User: The target is the phage XkdN-like protein from Bacillota.

Target sequence: MSLTAFLKENVPNPFDEVNFVVSERFRDENGDPVAWKLRAMNPEKSLLSSDNAMCIDKKGNADFKVSAYYKNIVVNSVVFPNLYDKSLQDSYNVMSPDDLLNVMLNSREFNRLLKKCQEINGLDKDFDILKDEVKN

Starting minibinder: SEAEMNAFRRRVAFALLDRVEREHPDADPRIARAIRRRIRAARTRADFAAIFNLLVPFLQDDEEGYRRRYRAATGLDPPASQ

The predicted pose of the binder on its target:
């Protein structure tokens, strides 16, 4: 069995961009809504999304920042707009992609974007698998 | 070290599961038992990431939810947040 099936030139790109209109508030110079461009995270970014949410709370207890976890997933999945762009961050008077998301999007818009990011990363199915497992 | 990080990930995972069980006392206990078994068996970053993905939908990282849970458990207002 040769490795030909696995060579890069014979395999579709697993990180193809997905266009998604998060909000119609973002429009180009012609007044048309601008889609965001999203891409599935590579394995390292996916693992860092959860690791970077772990913390020690002010009482010294181990904790997990759910909001930070969700923002990590989004920041690591968004290709366009570039949430790290300094000019973009400056226009909202923030200095990080996390803070940018908090001021660019309302809760409904963020939740739509998060759900789409979870979907393209395959994070939306794990609980259904667990439910089926425990019934048996 | 990676061993120290896995120990920390396991501590976090157990703390989160305990919180989920407290906040959802009417949930099917078979789910929590299955997750606890997975936490005990976890050995890699990927094992823990999958566990956190299972748990986080049942949590809210918000101040008002935390204050409600604290009052329910103690009868007192919590200290001011950081």
């Amino acid at each position: 069995m040769s490795l030909t099936a696995f060579l890069k030139e014979n395999v579709p790109n697993p990180f193809d961009e997905v266009n998604f209109v998060v909000s119609e508030r973002f429009r180009d110079e012609n007044g048309d809504p601008v889609a965001w461009k999203l891409r599935a995270m590579n394995p390292e970014k996916s693992l860092l999304s959860s690791d970077n949410a772990m913390c020690i709370d002010k009482k010294g207890n181990a904790d997990f920042k759910v909001s930070a976890y969700y923002k990590n997933i989004v920041v690591n999945s968004v290709v366009f707009p570039n949430l790290y762009d300094k000019s973009l961050q400056d226009s909202y008077n923030v200095m990080s992609p996390d803070d940018l998301l908090n001021v660019m999007l309302n809760s409904r818009e963020f939740n739509r974007l998060l759900k789409k990011c979870q979907e393209i990363n395959g994070l939306d199915k794990d609980f259904d698998i667990l439910k089926d497992e425990v019934k048996n | 070290s990676e061993a120290e990080m896995n120990a920390f990930r396991r501590r976090v995972a157990f703390a989160l599961l305990d919180r989920v069980e407290r906040e959802h006392p009417d949930a099917d206990p078979r789910i929590a038992r299955a997750i606890r078994r997975r936490i005990r068996a976890a050995r890699t970053r990927a094992d823990f990431a999958a566990i956190f993905n299972l748990l986080v939908p049942f949590l809210q990282d918000d101040e008002e939810g935390y204050r409600r849970r604290y009052r329910a458990a103690t009868g007192l207002d919590p200290p001011a947040s950081q």

Model: All structures and binding effects here come from computation, not measurement.

User: What happens with lysine in place of the binder's Leu16, tryptophan in place of Val56 and leucine in place of Tyr66?

Model: This mutant is expected to be a far weaker binder. Originally, Leu16 touches target Phe64, Val56 nestles among target Phe64, Val66, Tyr69 and Tyr70, and binder Tyr66 has no lasting contact. The mutant cannot be placed reliably, so crowding by tryptophan or a charge beside Phe64 is only a guess.

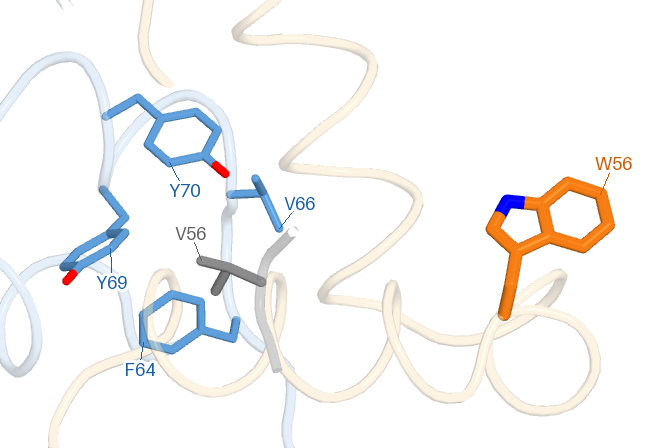
Tryptophan in place of Val56, overlaid on the earlier pose by target Phe64, Val66, Tyr69 and Tyr70, with the old side chain gray, the new orange and the target blue. Here and below, any dashes link polar atoms that lie close in one sampled model; only those that persist from model to model count as bonds in the text.

User: And phenylalanine in place of Leu54, with leucine in place of Ala73?

Model: The pair is predicted to boost binding and becomes the current lead. Position 54 leaves target Asp126 but keeps Phe127 and Leu130, while Leu73 newly reaches that same Leu130. Both plausibly cover this greasy patch better.

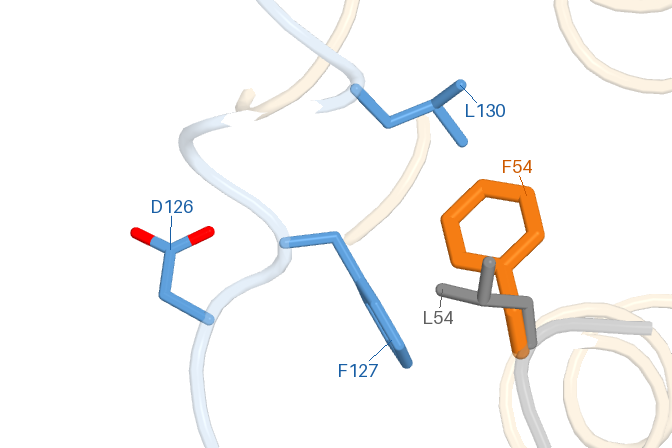
Phenylalanine in place of Leu54, beside target Asp126, Phe127 and Leu130.

User: What about glutamate in place of Ala34 and leucine in place of Phe54?

Model: That is inferior to the current lead by the score. Ala34 rests on target Glu133 and Val134; glutamate touches Leu130 and Val134 but brings its negative charge near Glu133. Leu54 regains target Asp126. Repulsion or the missing ring could be responsible.

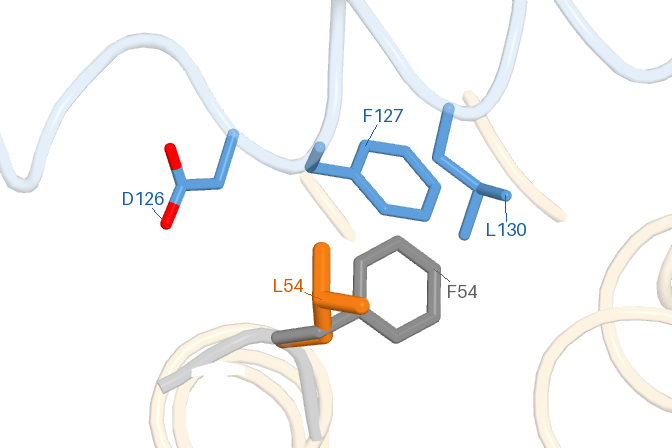
Leucine in place of Phe54, near target Asp126, Phe127 and Leu130.

User: Glutamine in place of Arg11, glycine in place of Phe54 and isoleucine in place of Val56?

Model: Expect a weaker binder. Position 11 is marginal either way, and Ile56 keeps valine's partners. Glycine, lacking a side chain, loses target Leu130 and only grazes Phe127, which may be the main cost.

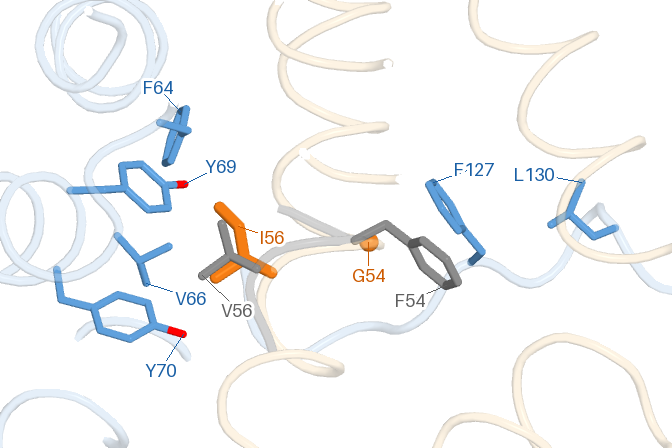
Isoleucine in place of Val56 and glycine in place of Phe54, with target Phe64, Val66, Tyr69, Tyr70, Phe127 and Leu130.

User: Leucine in place of Arg37 and methionine in place of Val56?

Model: These are predicted to diminish binding sharply. Leucine forfeits arginine's hydrogen bond to the backbone of target Glu133. Met56 keeps valine's neighbors, but binder Arg19 loses target Asp63 and Phe64, perhaps because the longer side chain shifts the fit.

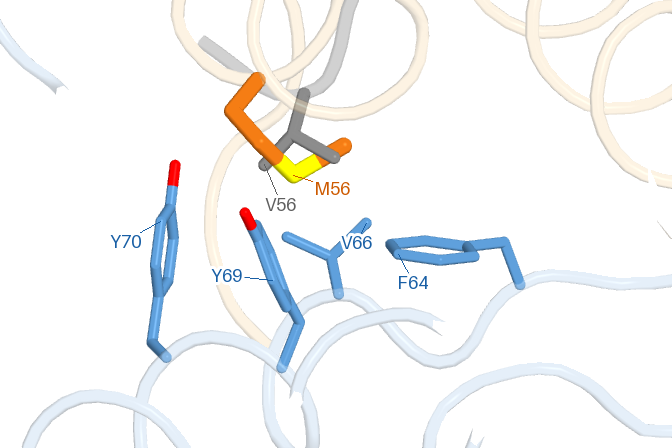
Methionine in place of Val56, among target Phe64, Val66, Tyr69 and Tyr70.

User: Alanine in place of Gln60 and glutamate in place of Ala72?

Model: The score is essentially unchanged, so the current lead stays. Loop position 60 still touches target Tyr70, and position 72 still only skims target Lys131, forming no salt bridge.

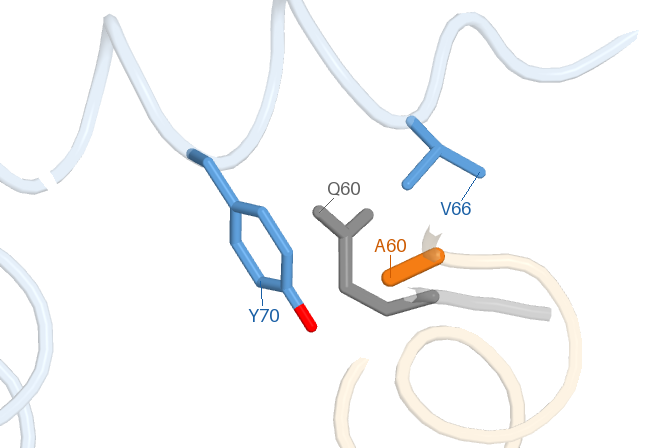
Alanine in place of Gln60, near target Val66 and Tyr70.

User: Alanine in place of Val12 and aspartate in place of Asn53?

Model: This mutant is far inferior by the score. Ala12 keeps target Met54 but loses Phe64. Asn53 packs against target Leu123 and hydrogen-bonds to its backbone; aspartate bonds to target Tyr69 instead. Unlike asparagine, it cannot donate to a backbone carbonyl, a possible reason.

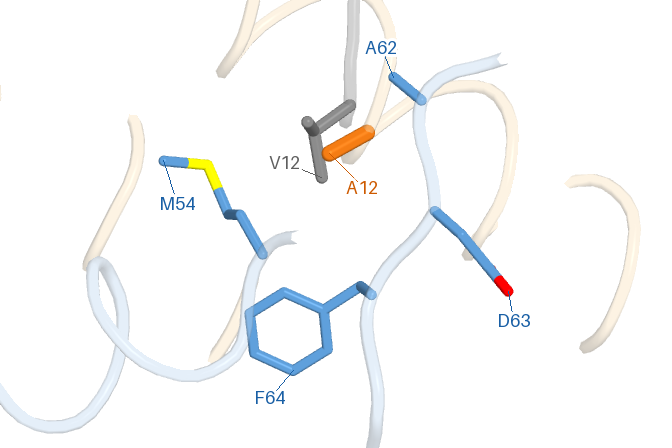
Alanine in place of Val12, with target Met54, Ala62, Asp63 and Phe64.

User: Isoleucine in place of Phe54 and leucine in place of Val56?

Model: Together they are predicted to diminish binding. Ile54 keeps target Phe127 and Leu130 and adds Asp126, while Leu56 loses target Tyr70. Binder Arg19, Arg37 and Asn53 all lose hydrogen bonds to the target backbone, suggesting that these shapes seat the binder less well.

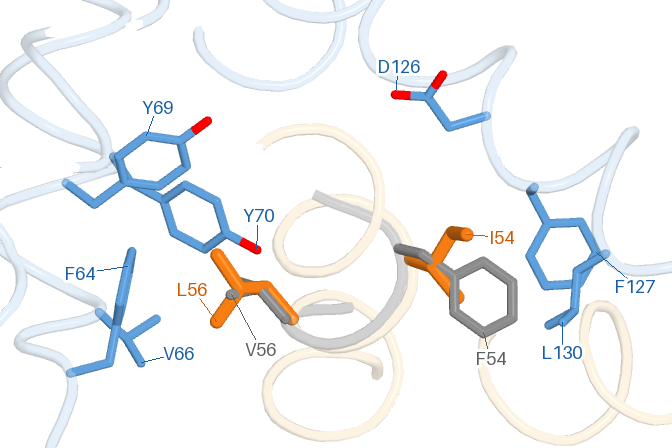
Leucine in place of Val56 and isoleucine in place of Phe54, with target Phe64, Val66, Tyr69, Tyr70, Asp126, Phe127 and Leu130.

User: Threonine in place of Arg19 and histidine in place of Phe52?

Model: The mutant is expected to be a weaker binder. Threonine loses arginine's salt bridge to target Asp63 and its bond to the Phe64 backbone. His52 retains target Met54 and Phe64 and bonds to Ser50, but a polar ring may suit those oily residues less.

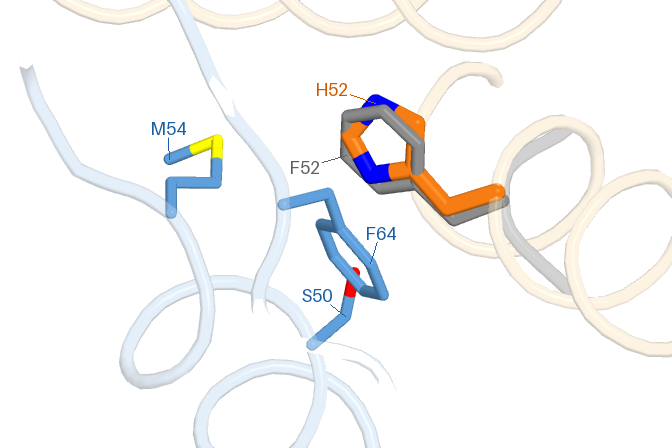
Histidine in place of Phe52, beside target Ser50, Met54 and Phe64.

User: Phenylalanine in place of Ile35, tryptophan in place of Pro57 and asparagine in place of Asp61?

Model: This is superior by the score and becomes the current lead. Phe35 settles against target Leu130, which isoleucine only brushes. Where proline just grazes target Tyr70, Trp57 reaches Gln118, Leu123, Asp124 and Phe127 and bonds to the Leu123 backbone. Position 61 stays unengaged. The added contact probably outweighs Arg19 losing its bonds.

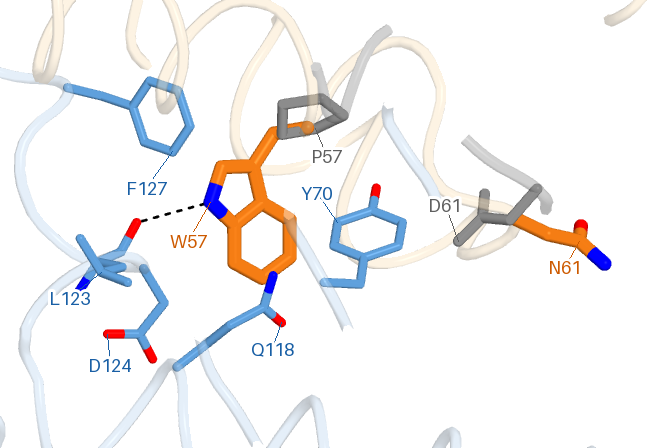
Tryptophan in place of Pro57 and asparagine in place of Asp61, with target Tyr70, Gln118, Leu123, Asp124 and Phe127.

User: Threonine in place of Val12 and valine in place of Arg45?

Model: Predicted binding holds level, and the current lead stands. Threonine, shaped like valine, keeps target Met54 and Phe64. Val45 keeps target Leu47 but loses the salt bridge to Asp51, which seems dispensable here.

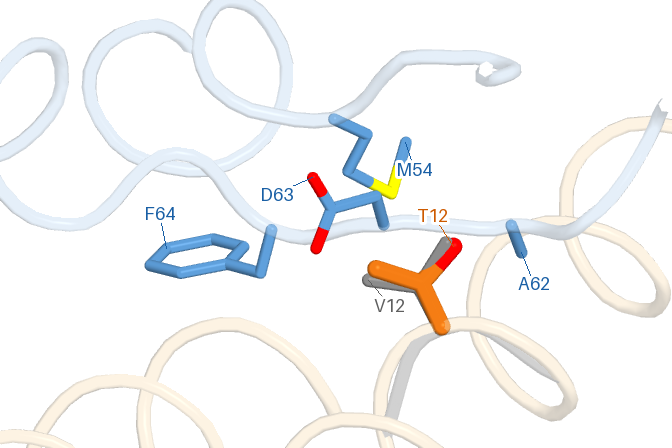
Threonine in place of Val12, near target Met54, Ala62, Asp63 and Phe64.

User: Alanine in place of both Val12 and Val56?

Model: This is expected to be a stronger binder and takes over as the current lead. Both positions lose target Phe64, but Ala12 keeps Met54, and Ala56 keeps Val66, Tyr69, Tyr70 and its backbone bond to Tyr70. Binder Asn53 gains a bond to target Tyr69. Smaller side chains may allow closer seating. Since Ala12 is tolerated here, Asp53 looks the likelier culprit in their earlier pairing.

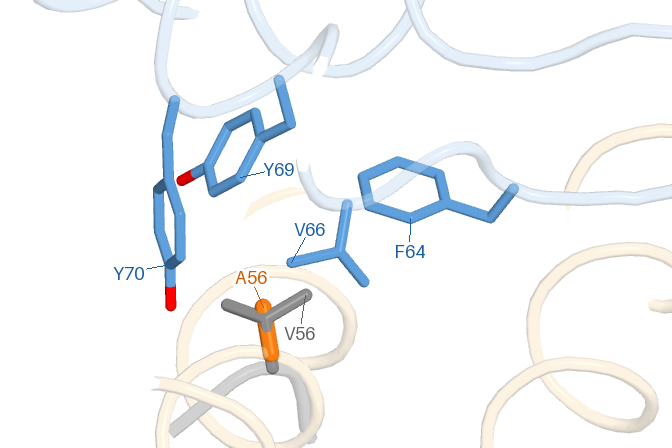
Alanine in place of Val56, among target Phe64, Val66, Tyr69 and Tyr70.

User: Lysine in place of Arg30 and proline in place of Ala34?

Model: Binding is predicted to diminish. Position 30 loses target Val134, and position 34 loses both Glu133 and Val134. Proline may distort the binder's second helix, which holds both residues.

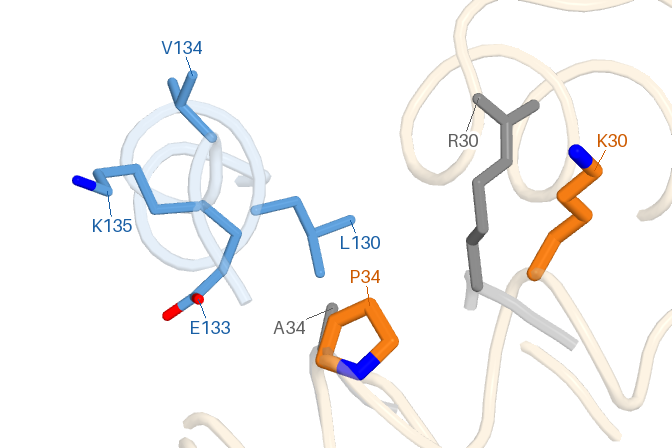
Proline in place of Ala34 and lysine in place of Arg30, with target Leu130, Glu133, Val134 and Lys135.

User: Isoleucine in place of Leu16, histidine in place of Phe54 and glutamate in place of Asp62?

Model: By the score, this is inferior. Ile16 keeps target Phe64, and position 54 moves from target Asp126 to Phe127. Glu62, despite the same charge, loses aspartate's salt bridge to target Lys115. That loss or histidine's polarity could explain it.

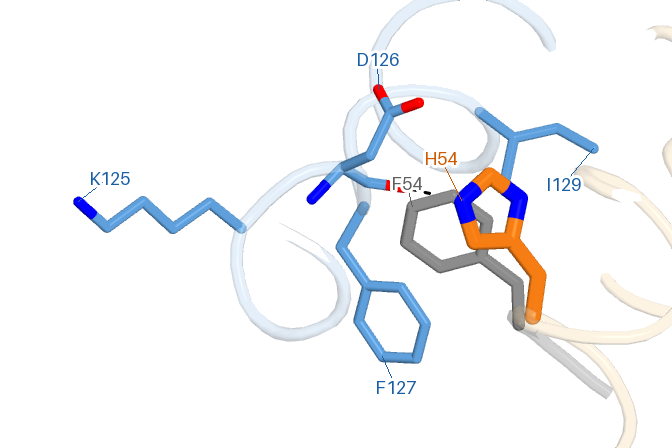
Histidine in place of Phe54, near target Lys125, Asp126, Phe127 and Ile129.

User: Isoleucine in place of Asn53 and methionine in place of Asp62?

Model: Expect a much weaker binder. Ile53 still touches target Leu123 but cannot hydrogen-bond to its backbone or to Tyr69. Met62 loses target Lys115, although binder Glu64 picks it up. Both substitutions remove polar anchors, so the blame may be shared.

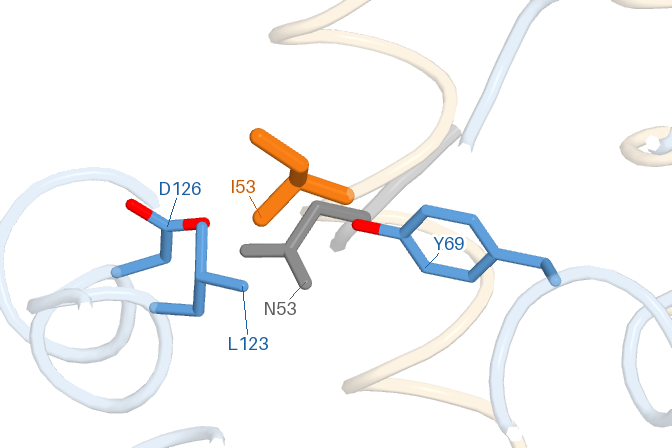
Isoleucine in place of Asn53, with target Tyr69, Leu123 and Asp126.

User: Serine in place of Ala50 and lysine in place of Trp57?

Model: These are predicted to boost binding, giving a new current lead. Position 50 has no lasting contact either way. Lys57 preserves the bonds to target Tyr70 and the Leu123 backbone, and trades Asp124 for Phe127. Binder Phe54, Phe58 and Asn61 gain target Ile129, Phe127 and Ser107, respectively, so a slimmer side chain may let its neighbors settle.

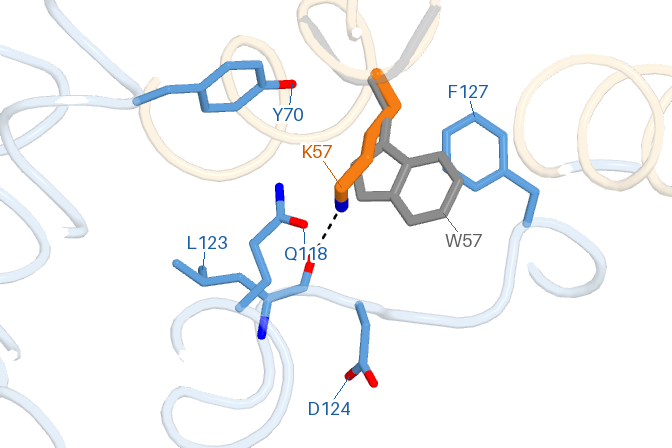
Lysine in place of Trp57, with target Tyr70, Gln118, Leu123, Asp124 and Phe127.

User: Which design is best overall?

Model: That last mutant, which is far superior to the start by the score and has a confidently modelled interface. It carries Ala12, Phe35, Ser50, Phe54, Ala56, Lys57, Asn61 and Leu73.

Final sequence: SEAEMNAFRRRAAFALLDRVEREHPDADPRIARAFRRRIRAARTRADFASIFNFLAKFLQNDEEGYRRRYRALTGLDPPASQ

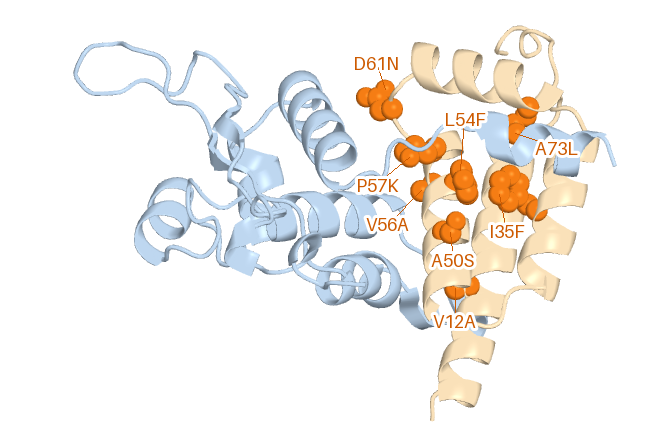
The final complex, with the target pale blue, the binder pale orange and side chains that differ from the start as orange spheres.

User: What does this target want from a binder?

Model: The predictions favor hydrophobic cover on two patches: binder Phe8, Leu16 and Phe52 around target Met54 and Phe64, and binder Phe35, Phe54, Phe58 and Leu73 around target Phe127 and Leu130. Between them, they favor a small residue at binder position 56, against target Val66, Tyr69 and Tyr70, with Asn53 and Lys57 bonding to the backbone of target Leu123. At the edges, binder Arg37 and Arg38 engage target Glu133, and binder Asp62 pairs with target Lys115.

They disfavor anything larger than valine at binder position 56, glutamate or proline at 34, and replacing Asn53 or Phe54. Since the substitutions come in groups, each individual preference remains an inference.